# Side-chain replacements in a nanobody designed against ribosomal protein uL22

A loop tyrosine, beside a helical patch of leucine, methionine and isoleucine, distinguished this site on large ribosomal subunit protein uL22 from the Terrabacteria group. All structures were modelled, and every verdict on binding was a prediction from the modelled interface, not a measurement.

Target sequence: MEVKAIIKGVRISPIKLRLTADMIRGKSVSEAKNIVNNYNSKPARIIKKALDSVVANAVNNNKLDENKLYVKEVRIDMGQVLKRRVPGSRGSIDKNDHRTSHVVIVVDEK

Starting nanobody: QVQLQESGGGLVQAGGSLRLSCAASGNLSLINVVGWYRQAPGKEREFVAAIFRNGMTVYADSVKGRFTISRDNAKNTVYLQMNSLKPEDTAVYYCASTESDYWGQGTQVTVSS

A model of the two together, with the target as the first chain:
């Protein structure tokens, strides 16, 4: 049984999150927790929040065994770009825009 | 913002070895995680290996046992030692960190059969 969590609109660019996400993809929940707890940074805290949320949902709401769970998917999607308005701007994306992300995490039983 | 520059790519025969370098523009000892990715033509960029500030390492299954990631804070450099190279290791290799905003140009590794 797959269980999914989504964290939307986080104020960090997708590239900064992807390294942490890629490290935990395919790992057991136990290994993934070790990885995201191994350092204290904004990307790690965000991925940890997503992981904790999906595991709590799997265990508490779906009665799954945490010891059988693994990270099936972690997807970092580009969220809304928080634009900085200047006179004459056409709203195009440029290097001064603030990028946001969506974190999608899926766990499944082994 | 820390910038990372890849180097050390080249042409090597299958079974050979190559060491890639990822030089940091800032103080590497303050960067929590540095990793390597690779992208072969027509394929998606894939994770290869990462090293934490405390020396912990994570490897993709496809390279485990053949590649070794290390960091030298005094030289502001992260290394990827690639042994027992196979043609499927042919790709452009990129380094990135938890501080990276953009991908660099990468370094080409070509493994001939």
């Amino acid at each position: 049984m797959e269980v999914k969590a989504i964290i939307k609109g986080v104020r960090i660019s997708p590239i900064k999150l992807r390294l942490t996400a890629d490290m935990i993809r395919g790992k057991s929940v136990s290994e993934a927790k070790n990885i995201v707890n191994n350092y204290n940074s904004k990307p790690a805290r965000i991925i940890k929040k997503a992981l904790d949320s999906v595991v709590a949902n799997a265990v508490n709401n779906n009665k799954l065994d945490e010891n059988k769970l693994y990270v099936k998917e972690v997807r970092i999607d580009m969220g809304q770009v928080l634009k900085r308005r200047v006179p004459g701007s056409r709203g195009s994306i440029d290097k001064n825009d603030h990028r946001t992300s969506h974190v999608v995490i899926v766990v499944d039983e082994k | 913002q820390v910038q990372l520059q890849e180097s050390g790519g080249g042409l090597v025969q299958a079974g050979g070895s190559l060491r890639l370098s990822c030089a940091a523009s800032g103080n590497l000892s303050l960067i929590n995680v540095v990793g390597w990715y690779r992208q072969a033509p027509g394929k998606e960029r894939e994770f290869v290996a990462a090293i934490f500030r405390n020396g912990m390492t994570v490897y993709a299954d496809s390279v485990k046992g053949r590649f070794t990631i290390s960091r030298d804070n005094a030289k502001n450099t992260v290394y990827l030692q690639m042994n027992s190279l196979k043609p499927e290791d042919t790709a452009v290799y990129y380094c990135a960190s938890t501080e990276s905003d953009y991908w660099g140009q990468g370094t080409q590794v070509t493994v001939s059969s």

Numbering ran sequentially along each chain, without an antibody scheme. The starting binder covered target Leu19, Met23, Ile35 and Tyr39, formed hydrogen bonds to Asp22 and Asn38, and made a salt bridge to Lys16. Each variant was built on and compared with the reference, the best design up to that point.

## 1. A50P and D101A

Binder Ala50 in CDR2 lay against target Met23, and Asp101 in CDR3 paired with target Lys16. Replacing them with proline and alanine was predicted to impair binding severely. The model could not place this variant reliably, so its contacts offered no explanation. Proline may have distorted the strand around position 50, but neither replacement was isolated.

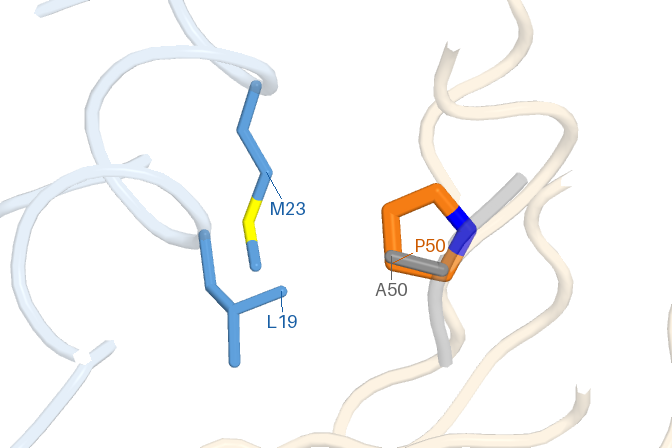
A50P near Leu19 and Met23, with the old side chain gray, the new one orange and target residues blue. Here and below, any dashes link polar atoms that lie close in one sampled model; the text follows the consensus of the predictions, so the two can differ.

## 2. V33H and F52I

Binder Val33 in CDR1 touched target Leu19, Met23 and Tyr39, while Phe52 in CDR2 touched Met23, Asn38 and Tyr39. The variant was expected to be a weaker binder. Ile52 kept the phenylalanine's partners, but His33 reached only Tyr39, and binder Asn32 lost that tyrosine. A polar imidazole probably suited the nonpolar patch less well than valine.

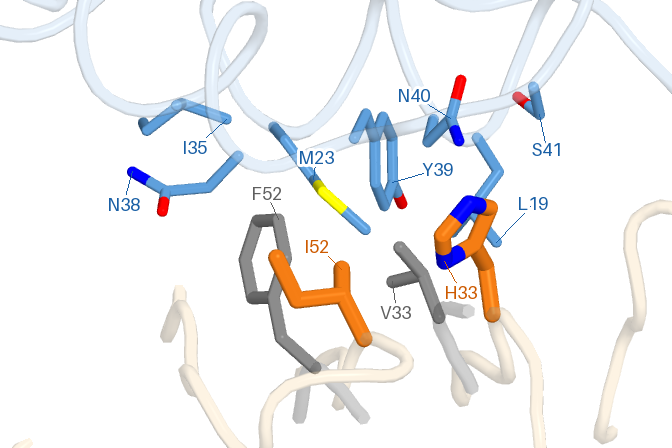
V33H and F52I with target Leu19, Met23, Asn38 and Tyr39.

## 3. N32E and F52I

F52I was next paired with a replacement of binder Asn32, a CDR1 residue resting against target Tyr39. This combination was predicted to improve binding and became the reference. Glu32 stayed on Tyr39, and Ile52 touched Asn38 and Tyr39 but not Met23. The contacts did not explain the gain, although the result pointed to His33 as the likelier liability in variant 2.

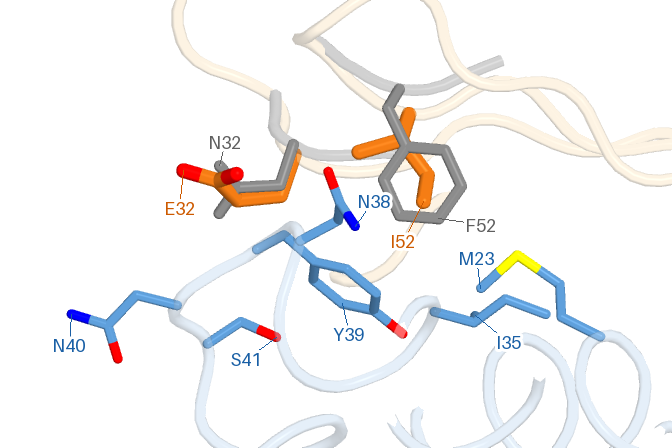
N32E and F52I with target Met23, Asn38 and Tyr39.

## 4. G35D

Binder Gly35, at the end of CDR1, only grazed target Leu19. Aspartate here was expected to hurt binding. Asp35 reached the leucine, but binder Val33 and Phe47 both lost it. A carboxylate is costly to bury against hydrocarbon, and this one apparently displaced better partners.

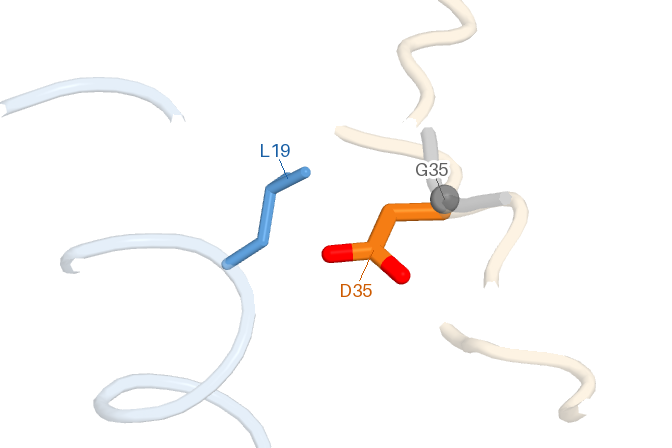
G35D beside target Leu19.

## 5. E32Y

Binder Glu32, in contact with target Tyr39, was replaced by tyrosine. Predicted binding was essentially unchanged, and Glu32 was retained. Tyr32 spread over target Tyr39, Asn40 and Ser41 and hydrogen-bonded to the Asn40 backbone. Additional contact along this loop seemed to be worth little.

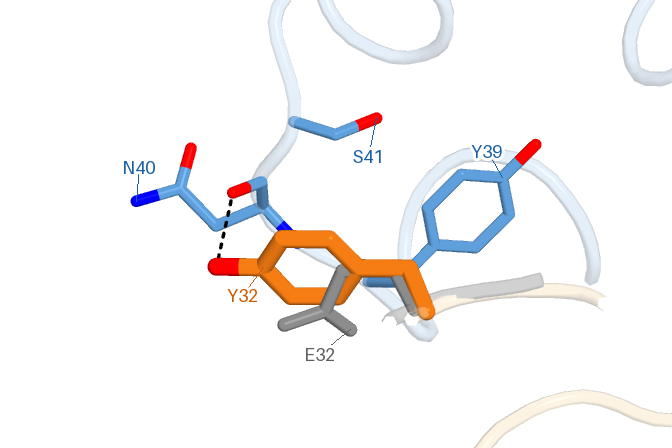
E32Y along target Tyr39, Asn40 and Ser41.

## 6. T98A

In the reference, binder Thr98 in CDR3 only skimmed target Lys16, Leu19 and Tyr39. The alanine variant was predicted to bind better and was carried forward. Ala98 remained marginally in touch with Lys16 and Leu19. With no contact gained, the benefit may have come from removing a branched, polar side chain that fitted poorly.

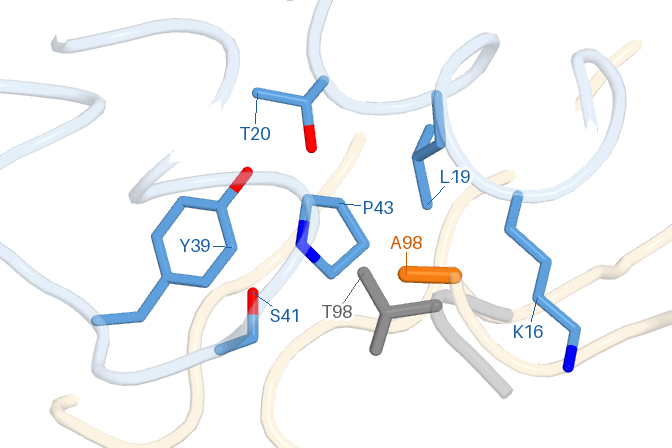
T98A near target Lys16, Leu19 and Tyr39.

## 7. A50V and M56I

Both replacements fell in CDR2, where binder Ala50 met target Met23 and Met56 lay across Asn34, Ile35 and Asn38. Together they were predicted to weaken binding sharply. Val50 touched Leu19 and Met23, but binder Phe47 lost both, and Ile56 kept only Asn38. Valine may have crowded out the framework ring, while isoleucine may have lacked reach; their shares could not be separated.

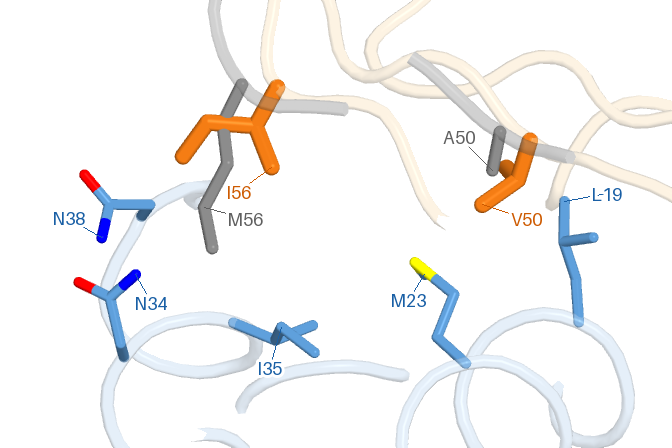
A50V and M56I with target Leu19, Met23, Asn34, Ile35 and Asn38.

## 8. G35P

Binder Gly35, still at the fringe of target Leu19, was changed to proline. The replacement was expected to help binding, and the variant became the reference. Pro35 settled against Leu19, although binder Asn54 lost a hydrogen bond to the Asn38 backbone. Unlike aspartate, the compact, nonpolar ring probably filled this space without burying a charge.

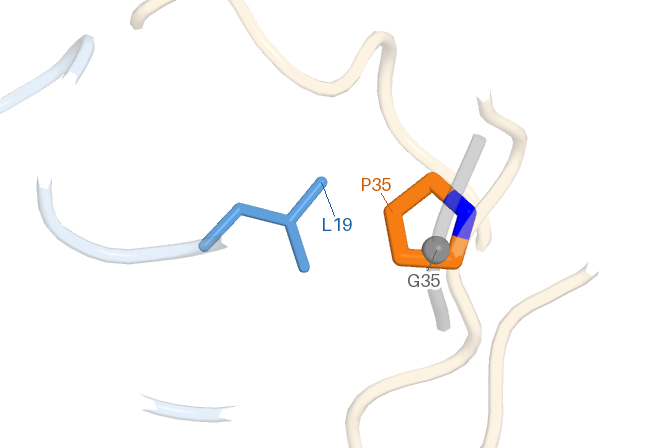
G35P beside target Leu19.

## 9. E32D and I52H

Binder Glu32 now touched target Tyr39 and Asn40 and hydrogen-bonded to the Asn40 backbone, while Ile52 leaned on Tyr39. With aspartate and histidine in their places, the variant was expected to be a much weaker binder. Asp32 held no stable contact, His52 stayed on Tyr39, and binder Asn54 lost its hydrogen bond to Asn38. The shorter acid, the more polar residue at 52, or both could have been responsible.

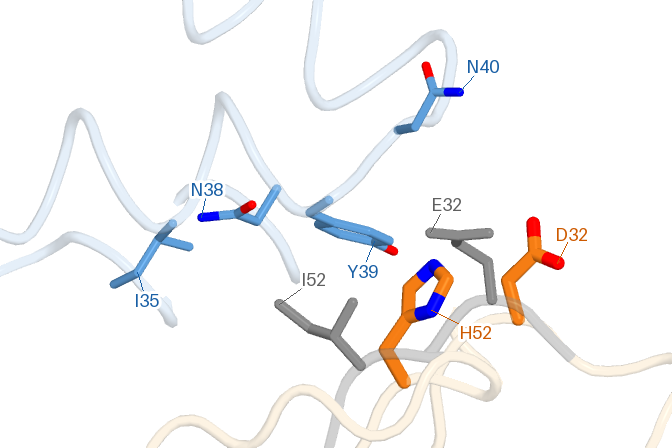
E32D and I52H with target Asn38, Tyr39 and Asn40.

## 10. V33Y

Binder Val33, which bridged target Leu19 and Tyr39, was replaced by tyrosine. This was predicted to impair binding greatly. Tyr33 touched Leu19, Met23 and Tyr39 and hydrogen-bonded to the Leu19 backbone, yet binder Pro35 and Phe47 lost Leu19. The large ring seemed to win its contacts at its neighbours' expense.

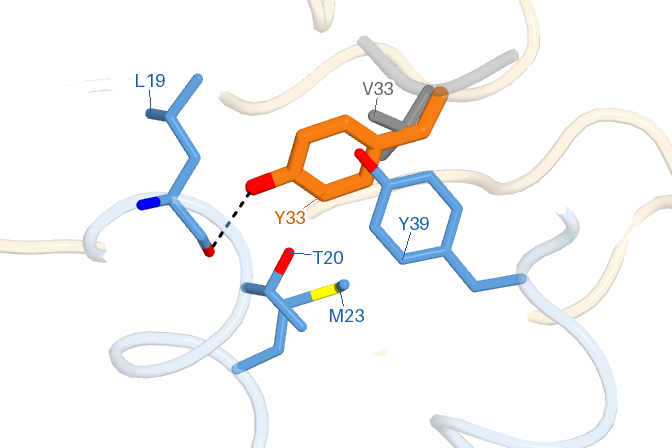
V33Y among target Leu19, Met23 and Tyr39.

## 11. E32H and P35G

Histidine replaced binder Glu32, which engaged target Tyr39 and Asn40, and glycine returned in place of Pro35, which touched Leu19. The variant was predicted to bind worse. His32 met Tyr39 and Ser41 without the Asn40 hydrogen bond, Gly35 fell short of firm contact with Leu19, and binder Ile52 gained Asn38. Given variant 8, losing the proline plausibly accounted for at least part of the decline.

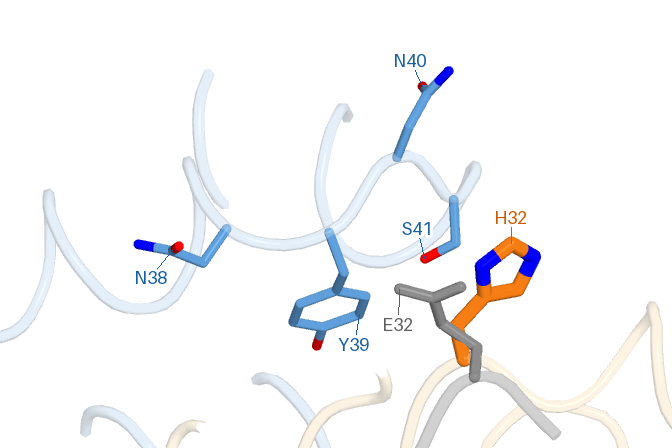
E32H near target Tyr39, Asn40 and Ser41.

## 12. V33P and I52L

Binder Val33, against target Leu19 and Tyr39, became proline, and Ile52, against Tyr39, became leucine. The pair was expected neither to help nor to hurt, and the reference stood. Pro33 kept the valine's partners, Leu52 added Met23 and Asn38, and binder Asp101 formed a salt bridge with Arg18. Binder Glu32, however, lost its hold on Tyr39 and Asn40, so gains and losses may have cancelled.

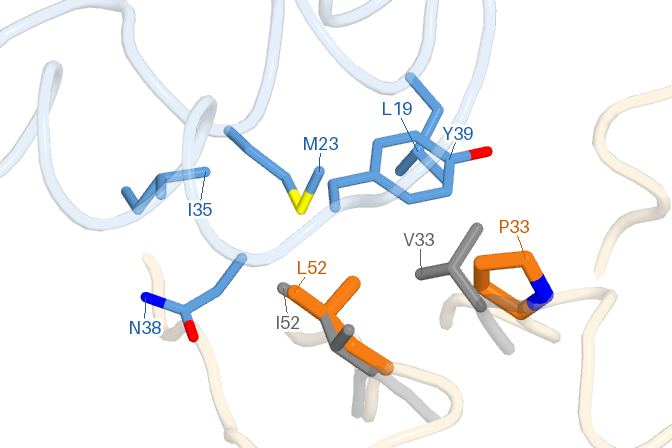
V33P and I52L with target Leu19, Met23, Asn38 and Tyr39.

## 13. V58F

Binder Val58 in CDR2 sat against target Met23 and Ile35. Phenylalanine was predicted to weaken binding substantially. Phe58 kept both partners, and binder Asp61 gained a salt bridge with Lys27, but binder Met56 lost Asn34 and Ile35, and Asn54 lost its hydrogen bond to Asn38. The added bulk probably levered that part of CDR2 away from the target helix.

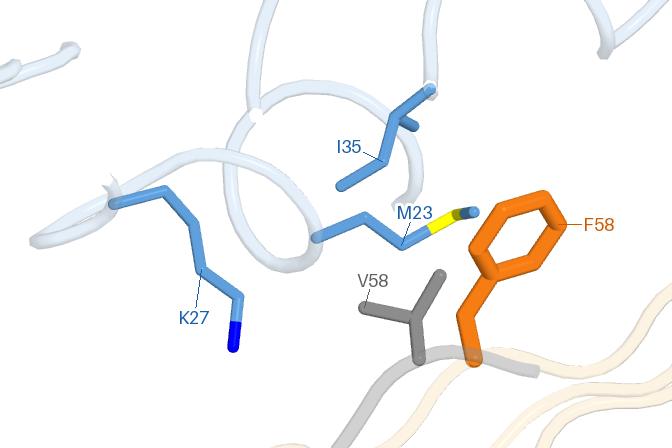
V58F with target Met23, Lys27 and Ile35.

## 14. D101G

By this stage, binder Asp101 touched target Ile15 rather than pairing with Lys16. Glycine left predicted binding about the same and was not adopted. Gly101 only brushed Ile15, suggesting that the acidic side chain contributed little in this reference.

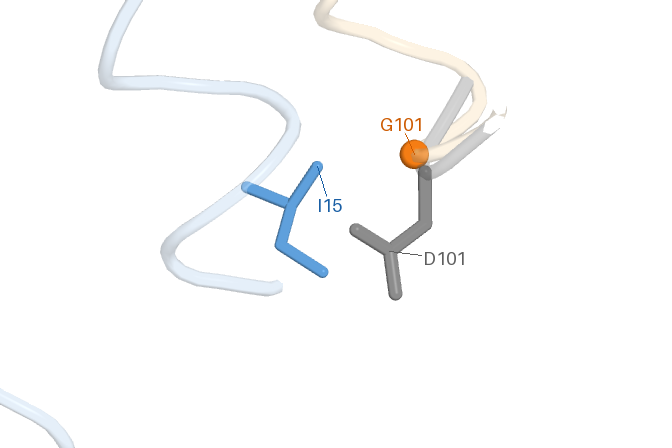
D101G near target Ile15.

## 15. M56L and A98G

Binder Met56 spanned target Asn34, Ile35 and Asn38, and Ala98 had come to rest against Leu19. The variant carrying leucine and glycine was expected to be a stronger binder and became the reference. Leu56 kept the methionine's partners and Gly98 drew back from Leu19, while binder Glu99 gained a hydrogen bond to Tyr39 and contact with Pro43. Glycine may have let CDR3 settle differently, but neither replacement was tested alone.

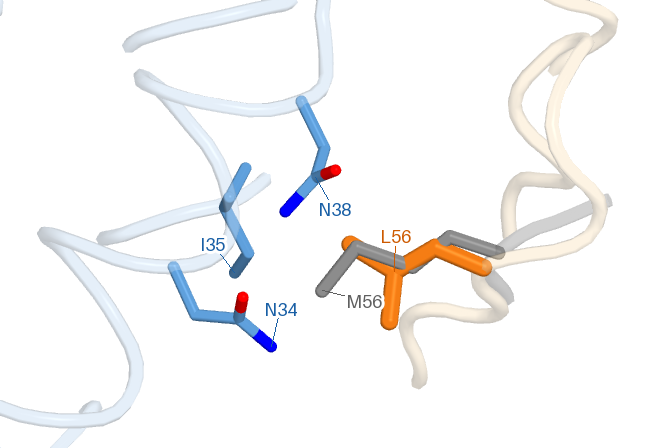
M56L against target Asn34, Ile35 and Asn38.

## 16. L56Y

Binder Leu56, lying across target Asn34, Ile35 and Asn38, was replaced by tyrosine. No clear change in binding was predicted, so leucine stayed. Tyr56 kept the same partners, while binder Ile52 gained Asn38 and Ala50 lost Met23. Position 56 appeared to have room for a ring, unlike nearby position 58.

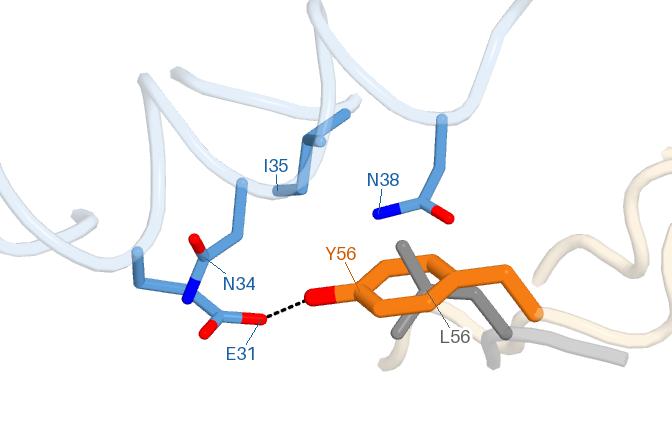
L56Y against target Asn34, Ile35 and Asn38.

## 17. D101Y

Binder Asp101, still touching target Ile15, was changed to tyrosine. The variant was predicted to bind about as well as the reference and was set aside. Tyr101 reached Ile15 and Lys16, but binder Glu99 lost Lys16, Pro43 and its hydrogen bond to Tyr39. One group of CDR3 contacts had apparently been traded for another.

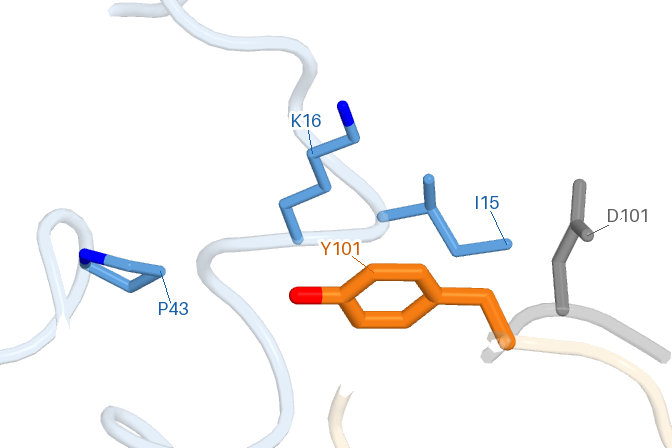
D101Y with target Ile15, Lys16 and Pro43.

## The resulting design and the preferences of the site

Variant 15 was the best overall. It carried N32E, G35P, F52I, M56L and T98G, had a confidently modelled interface, and was predicted to bind far better than the starting nanobody.

Final nanobody: QVQLQESGGGLVQAGGSLRLSCAASGNLSLIEVVPWYRQAPGKEREFVAAIIRNGLTVYADSVKGRFTISRDNAKNTVYLQMNSLKPEDTAVYYCASGESDYWGQGTQVTVSS

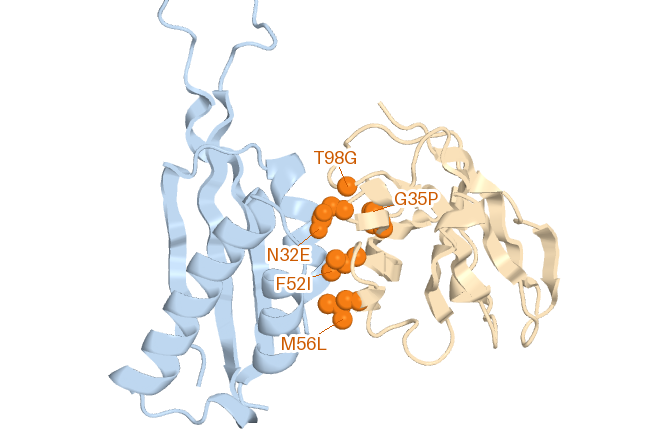
The final complex, with the target pale blue, the binder pale orange and side chains differing from the start as orange spheres.

The predictions favored close nonpolar packing around target Leu19, Met23, Ile35 and Tyr39. Binder Val33, Pro35, Ala50 and Val58 supplied compact side chains, Ile52 met Tyr39, and framework Tyr37 and Phe47 covered Leu19 and Asp22. Polar contacts surrounded this core, linking binder Tyr37 to target Asp22, Asn54 to Asn38, Glu99 to Tyr39, Lys64 to Glu31, and the Tyr59 backbone to Lys27.

Alanine or glycine was favored at position 98. Leucine or tyrosine served at 56, and glutamate or tyrosine at 32, while 101 tolerated very different side chains. The predictions argued against aspartate at 35 and aromatic bulk at 33 or 58, and, less certainly because they were only tried in pairs, against proline or valine at 50. Above all, they disfavored new contacts in the core that pushed neighbours such as binder Phe47 off the target.